# Shaping a nanobody against rat CEACAM3

The target is the Ig-like V-type domain of the rat cell adhesion molecule CEACAM3.

Target sequence: LLTIDPVPRHAAKGESVLLQVRNLPEDLRMFIWFKSVYTSQIFKIAEYSRAINYVFRGPAHSGRETVYTNGSLLLQDATEKDTGLYTLQIIYRNFKIETAHVQVSVHT

Starting nanobody, numbered sequentially along the chain: EVQLVESGGGLVQPGRSLTLSCAASGFTVRNFMMGWYRQAPGKQRELVAAIKGGTINYADSVKGRFTISRDNAKNSIYLQMNSLRPEDTALYYCAALDDKRAEFYWGQGTQVTVSS

Predicted complex (target, then binder):
């Protein structure tokens, strides 16, 4: 069962937040992180392609994010503007789509 | 500019057939994964059928009833839907996937309603 947990669940301004992914599927083709519940291109932070084992930055990438091949997303130097729902979209080898959401909370 | 335009949706009775069409521009359908996805109210968008190269994938719920096809000359894909059921009611989207960029392109959707 795919799970995503924010670490820490409540972050102070300036801390790093890890969106920790567990049980990323072995049969994925790619995954995409969005800064939104919506999966429109304008909200894309980054995408990972298994075929070439590469992470591409999207238009919503702030320069403070690191994507790991296990699916996890690290956000450094968090601010209040980073608070919100983030979406991980997984595209399977057979082209099925799975989405999961996680809340980032950043306080002064 | 990538565009996908669906057509052919409508209201049909259970057991009837319907053909959806998707015209693509801005890229060659031959070189991309092309697919049909659907979304019923309150549910997640789900795969119906996908075609890439010589490989076709269907959702289990539509196998034997639906057929995806590609016409490279018309730069289009189709979905033949036979033996339609009320559970097939959804907004049907044409999609294209660029594997290298993990980028889905979506059409506006065409509504299919199966009701007596």
């Amino acid at each position: 069962l795919l799970t995503i947990d924010p670490v820490p669940r409540h972050a102070a301004k300036g801390e790093s937040v890890l969106l920790q992914v567990r049980n990323l599927p072995e049969d994925l083709r790619m995954f995409i992180w969005f800064k939104s519940v919506y999966t429109s291109q304008i909200f894309k932070i980054a995408e990972y392609s298994r075929a070439i084992n590469y992470v591409f930055r999207g238009p919503a990438h702030s320069g403070r994010e690191t994507v790991y091949t296990n699916g996890s997303l690290l956000l450094q130097d968090a601010t209040e503007k980073d608070t919100g729902l983030y979406t991980l979209q997984i595209i399977y080898r057979n082209f099925k789509i799975e989405t999961a959401h996680v809340q980032v909370s950043v306080h002064t | 500019e990538v565009q996908l335009v669906e057509s052919g949706g409508g209201l049909v009775q259970p057991g009837r057939s319907l053909t959806l069409s998707c015209a693509a521009s801005g890229f060659t359908v031959r070189n991309f994964m092309m697919g049909w996805y659907r979304q019923a109210p309150g549910k997640q968008r789900e795969l119906v059928a996908a075609i890439k190269g010589g490989t076709i994938n269907y959702a289990d719920s539509v196998k034997g009833r639906f057929t995806i096809s590609r016409d490279n000359a018309k730069n289009s894909i189709y979905l033949q839907m036979n033996s339609l059921r009320p559970e097939d009611t959804a907004l049907y989207y044409c999609a294209a996937l660029d594997d290298k960029r993990a980028e889905f392109y979506w059409g506006q959707g065409t509504q299919v309603t199966v009701s007596s």

Every structure here is computed rather than measured, as is every verdict on whether binding rises, falls or holds.

## The CDR3 loop

Which better describes the mutant with binder edits D99N and F104Y: a stronger binder than the starting design, or a weaker one?

Prediction: A weaker one. The edits remove a negative charge and add a hydroxyl to an aromatic ring. Neither design can be placed reliably on the target, so contacts offer no explanation. The starting design remains the current lead.

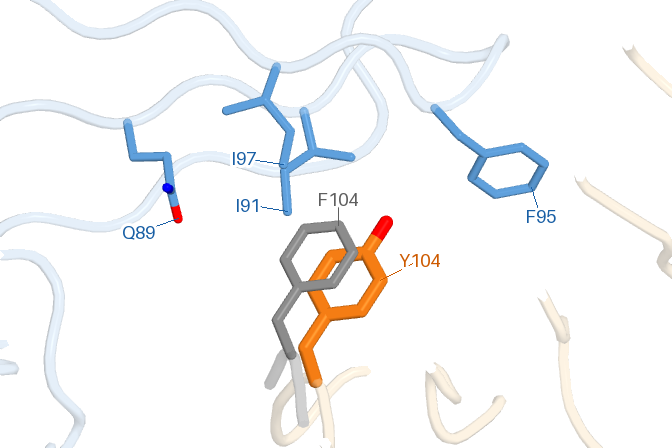
F104Y with target Q89, I91, F95 and I97; in close-ups the old side chain is gray, the new one orange and target residues blue. These views use one predicted model apiece and draw its polar contacts as dashes; a bond that most other predictions lack is treated as absent in the text.

Relative to the current lead, would L97E with F104H be expected to raise or lower binding?

Prediction: Lower it, most likely. Again there is no dependable pose. Both edits make hydrophobic side chains more polar, which may cost useful surface, but their effects cannot be separated.

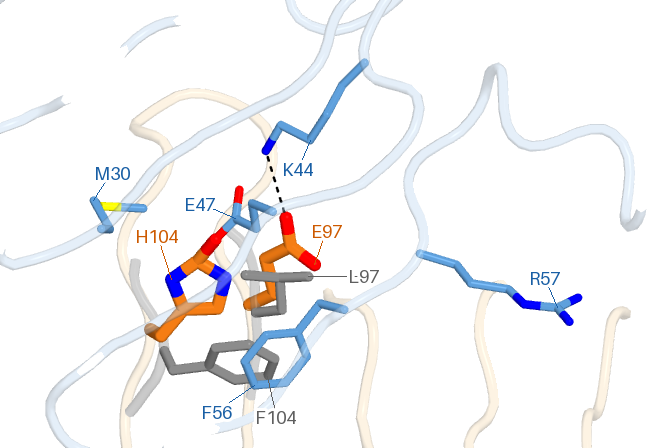
L97E and F104H, with the old binder laid onto the new pose, beside target M30, K44, E47, F56 and R57.

If the K100F mutant were built, would it beat the current lead?

Prediction: Probably not; they would be about even. The mutant does settle into a pose, its new ring resting against target A51 and I52, but this brings no clear advantage and the edit is dropped.

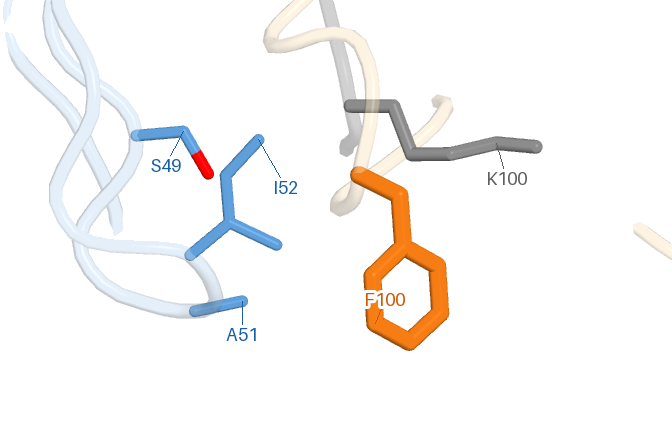
K100F with target S49, A51 and I52.

Suppose the budget covers only mutants that improve binding. Does R101D qualify?

Prediction: It qualifies; binding goes up. Where the arginine design has no reliable pose, aspartate forms a salt bridge with target R29, lies against R29 and A51, and makes a backbone hydrogen bond to target S49. Reversing the charge plausibly turns repulsion from R29 into attraction. This mutant becomes the current lead.

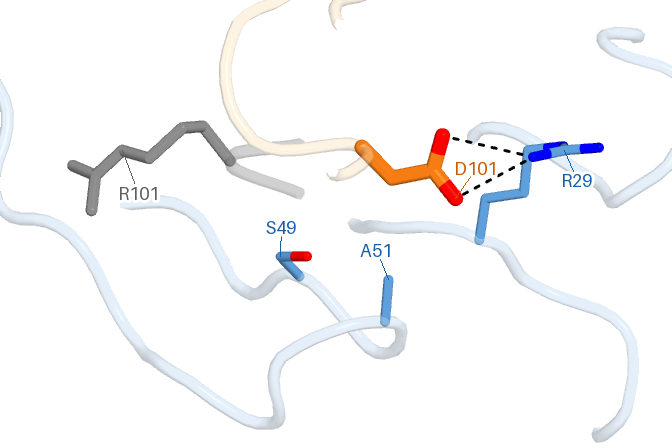
R101D, with the old binder laid onto the new pose, beside target R29, S49 and A51.

What does A102I do to binding?

Prediction: It enhances binding. Alanine reaches only target F56, while isoleucine sits against both I52 and F56. The larger, branched side chain probably fills this hydrophobic patch better. A102I joins R101D in the current lead.

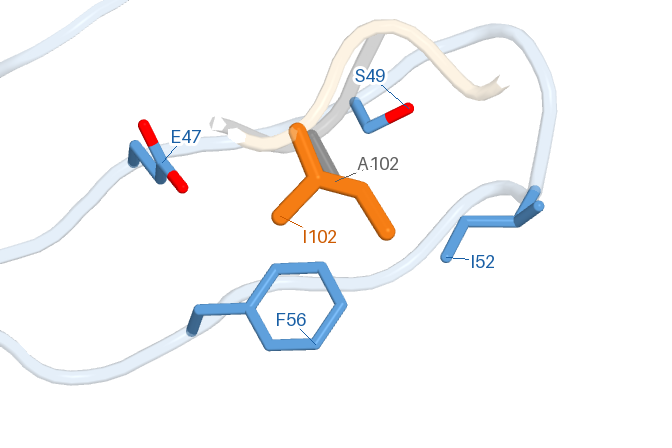
A102I with target E47, S49, I52 and F56.

Is the E103S mutant a stronger binder than the current lead, or a weaker one?

Prediction: A weaker one. Binder E103 lies near the likewise negative target E47, which serine only grazes. Removing that repulsion might be expected to help, so these contacts do not explain the loss.

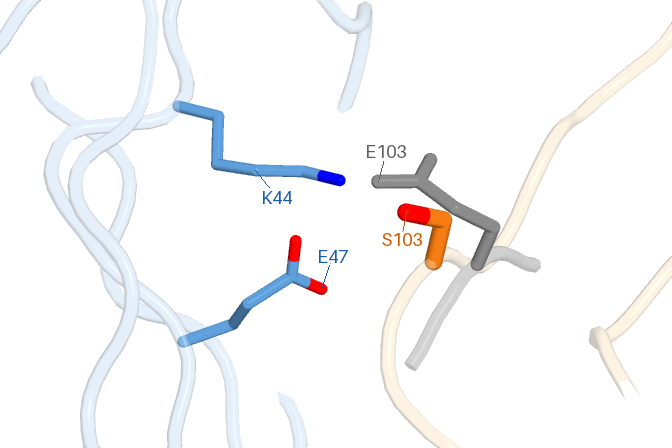
E103S with target K44 and E47.

## CDR1

Would R30S be expected to raise or lower binding?

Prediction: Neither; binding would likely stay about the same. Neither arginine nor serine keeps a lasting contact with the target, which may be why the charge matters little. The current lead retains R30.

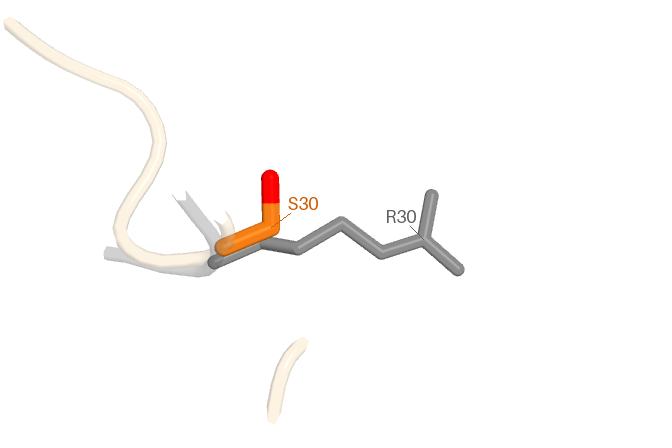
R30S, with no target residue close enough to be drawn.

## CDR3 positions 100 to 104

Would an F104T mutant outdo the current lead at binding the target?

Prediction: Probably not; it would fall far short. Phenylalanine rests on target I91, and with threonine the binder has no dependable pose. A small polar side chain presumably cannot replace the ring's broad hydrophobic face.

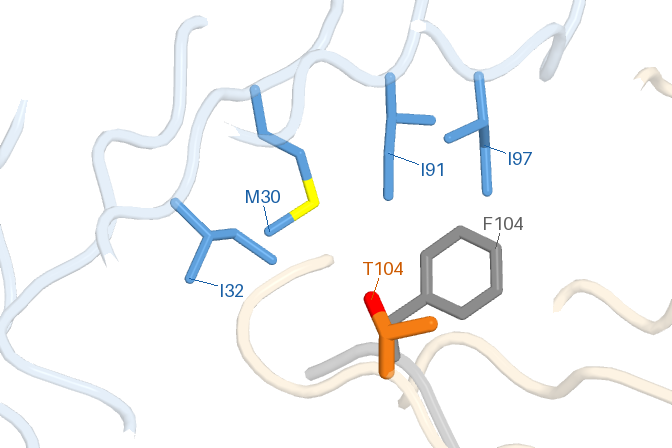
F104T with target M30, I32, I91 and I97.

With funds only for improved binders, does E103I make the cut?

Prediction: It does not; binding drops sharply. Isoleucine removes the like charge near target E47 and lies against E47 and F56. Binder F104 gains contact with target M30 and backbone hydrogen bonds to target K44 and E47, while binder K100 loses its backbone hydrogen bond to target S49. The loop may be shifting into a poorer arrangement despite the added contacts.

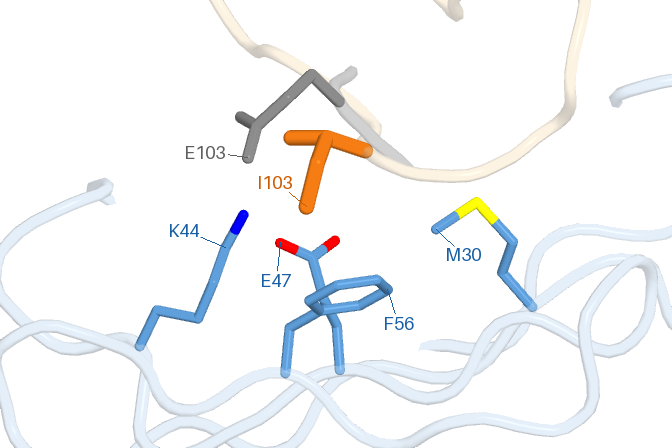
E103I with target M30, K44, E47 and F56.

What do K100L and I102A together do to binding?

Prediction: They impair it severely. Lysine's backbone hydrogen bond to target S49 and its contact with I52 give way to leucine's light brush with I52 and F56. Position 102 leaves target I52 and F56 for E47. Binder E103 gains a salt bridge with target K44, and binder F104 reaches target I97, without making up the difference. Undoing A102I probably contributes, though leucine's share is unknown.

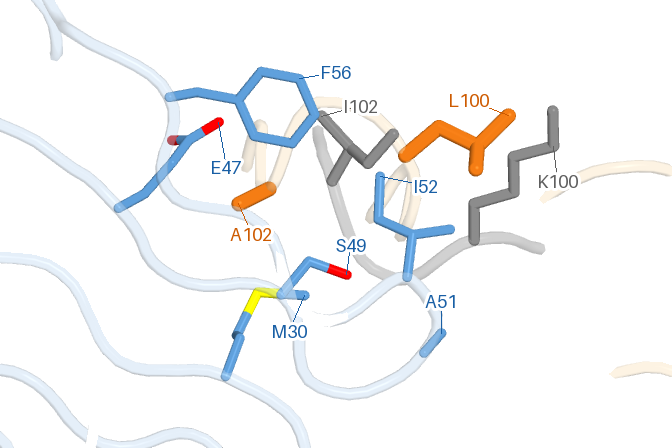
I102A and K100L with target M30, E47, S49, A51, I52 and F56.

Does I102L make a stronger binder than the current lead, or a weaker one?

Prediction: A much weaker one. Isoleucine's fit against target I52 and F56 gives way to an uncertain pose. Leucine is the same size but branches farther from the backbone, so shape seems to matter as well as hydrophobicity.

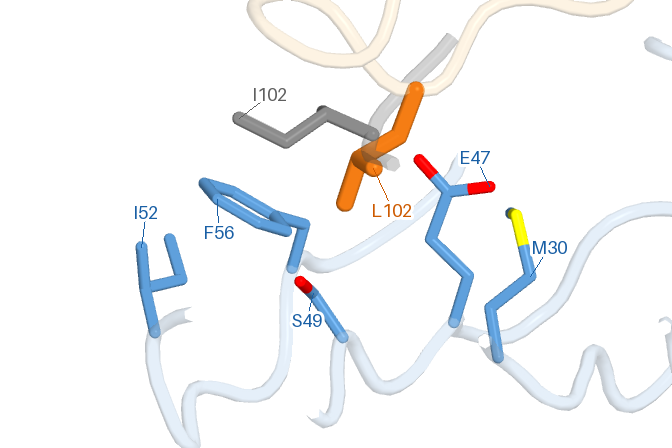
I102L with target M30, E47, S49, I52 and F56.

Should we expect D101R to raise or lower binding?

Prediction: Lower it greatly, most likely. Restoring arginine forfeits the salt bridge with target R29, and no reliable pose remains. Even with I102 present, the binder apparently cannot afford a positive charge here.

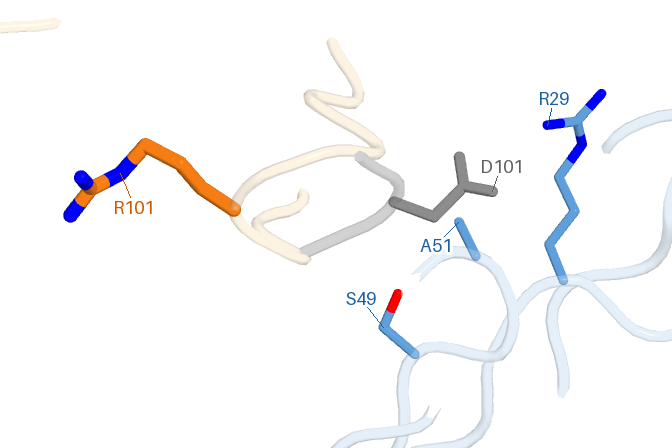
D101R, with the mutant laid onto the earlier design's pose, beside target R29, S49 and A51.

Assuming I102Y were built, would it beat the current lead?

Prediction: Probably not; it would trail badly. The binder can no longer be placed with confidence. Tyrosine may be too bulky for the spot that isoleucine occupies against target I52 and F56.

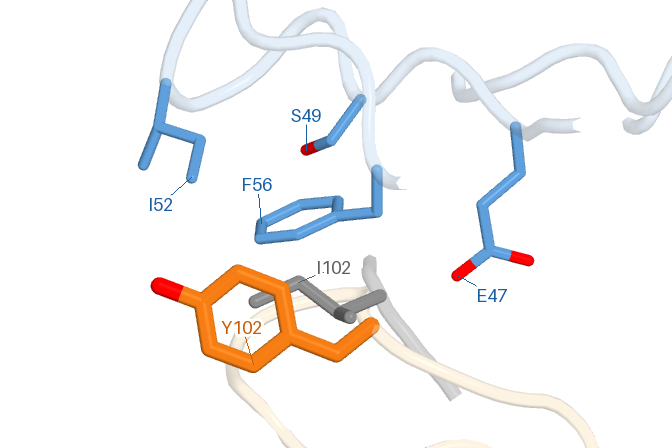
I102Y with target E47, S49, I52 and F56.

## CDR2 and the neighbouring loops

If only gains in binding earn a place in the budget, does A50G qualify?

Prediction: It does not; binding goes down. This CDR2 alanine touches target F95, whereas glycine holds no steady contact, although binder F104 picks up target I97. Losing the side chain altogether may leave a gap or loosen the backbone.

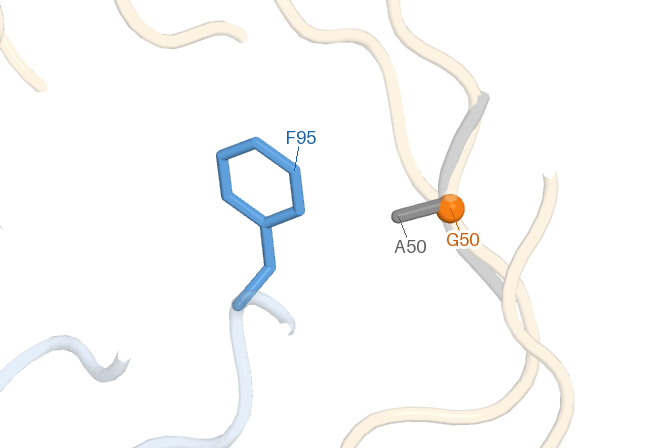
A50G with target F95.

How does D101E, in CDR3, affect binding?

Prediction: It impairs binding greatly. The charge is preserved, yet the pose that links aspartate to target R29 and S49 becomes uncertain. One extra methylene probably spoils the geometry.

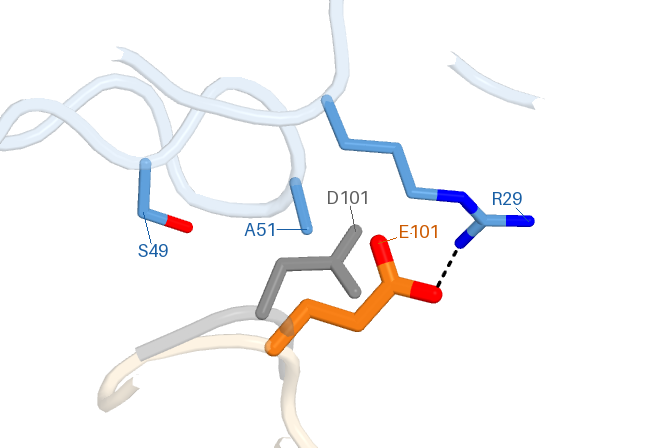
D101E with target R29, S49 and A51.

Which describes the mutant with N31S and A50N: stronger than the current lead, or weaker?

Prediction: Much stronger. Position 31 in CDR1 has no lasting target contact before or after, and N50 only skims target F95, where alanine sat against it. Elsewhere, binder framework residue R45 gains a hydrogen bond to target T39, and binder E103 gains a hydrogen bond to target Q41 and a salt bridge with K44. Binder K100 loses its backbone bond to target S49. The nanobody may be seating itself more favorably, but neither edit can be credited alone. Both enter the current lead.

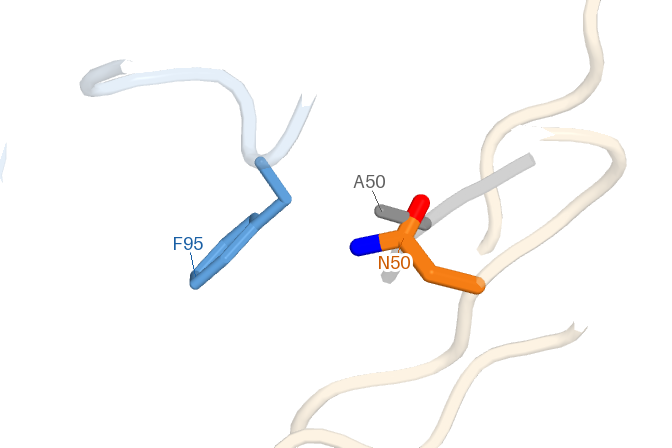
A50N with target F95.

Relative to the current lead, would K52Q raise or lower binding?

Prediction: Neither; it would likely leave binding about level. The CDR2 lysine leans on target F95 but sits near the positive target R29. Glutamine removes that like charge and most of the contact, and the two effects may cancel. The binder keeps K52.

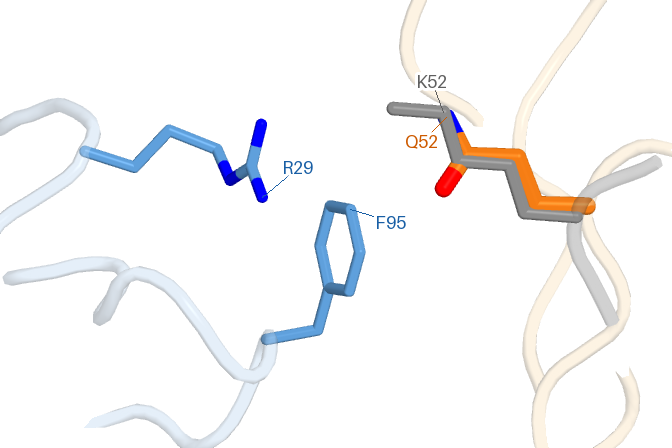
K52Q with target R29 and F95.

Would a mutant with K100P and E103Q, both in CDR3, beat the current lead?

Prediction: Probably not; it would fall short. Proline trades lysine's faint contacts with target S49 and I52 for a faint one with A51. Glutamine hydrogen bonds to target E47 and rests on E47 and F56, but lacks glutamate's bonds to Q41 and K44. Binder F104 gains target M30 and binder W106 gains a backbone hydrogen bond to target Q41. Binder L47 and K52 leave target F95, and K52 also moves away from target R29. The lost salt bridge or proline's rigidity could be responsible.

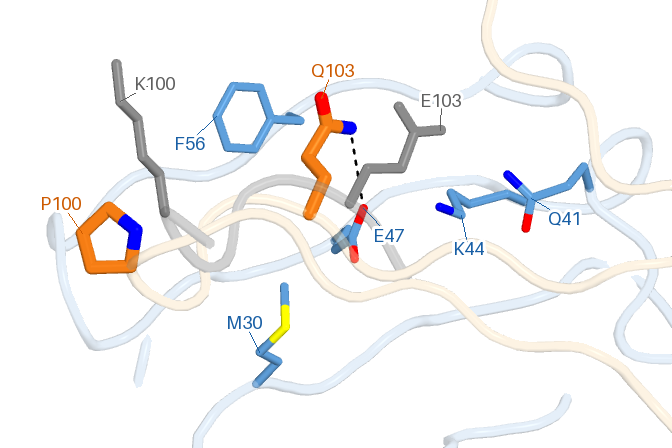
E103Q and K100P with target M30, Q41, K44, E47 and F56.

## The whole interface

The best design carries N31S, A50N, R101D and A102I. It is predicted to bind far better than the start, with a confidently modelled interface.

Final sequence: EVQLVESGGGLVQPGRSLTLSCAASGFTVRSFMMGWYRQAPGKQRELVANIKGGTINYADSVKGRFTISRDNAKNSIYLQMNSLRPEDTALYYCAALDDKDIEFYWGQGTQVTVSS

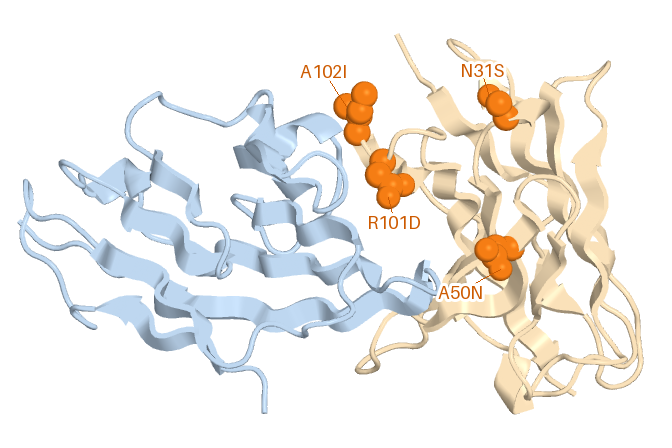
The final complex, with the target pale blue, the binder pale orange and side chains that differ from the start as orange spheres.

So what does this target want? The predictions favor a closely fitted stretch of CDR3. Binder position 101 calls for a short acidic aspartate facing target R29, and 102 for isoleucine against target I52 and F56. Glutamate suits 103, where it can reach target Q41 and K44 despite nearby E47, and phenylalanine suits 104, against target I91. The binder pair S31 and N50 is also favored, perhaps indirectly.

Around this core, the model places binder M33, L47, K52 and L97 against target F95, and binder Y37 and W106 against target I97. Binder Q44, R45 and W106 hydrogen bond to target T99, T39 and Q89, respectively. Most of these supporting positions are untested, while R30S, K52Q and K100F appear neutral in the designs where they are tried.

The predictions argue against a positive or longer side chain at binder position 101, a differently shaped one at 102, loss of the acid at 103, a small polar residue at 104, and glycine at 50.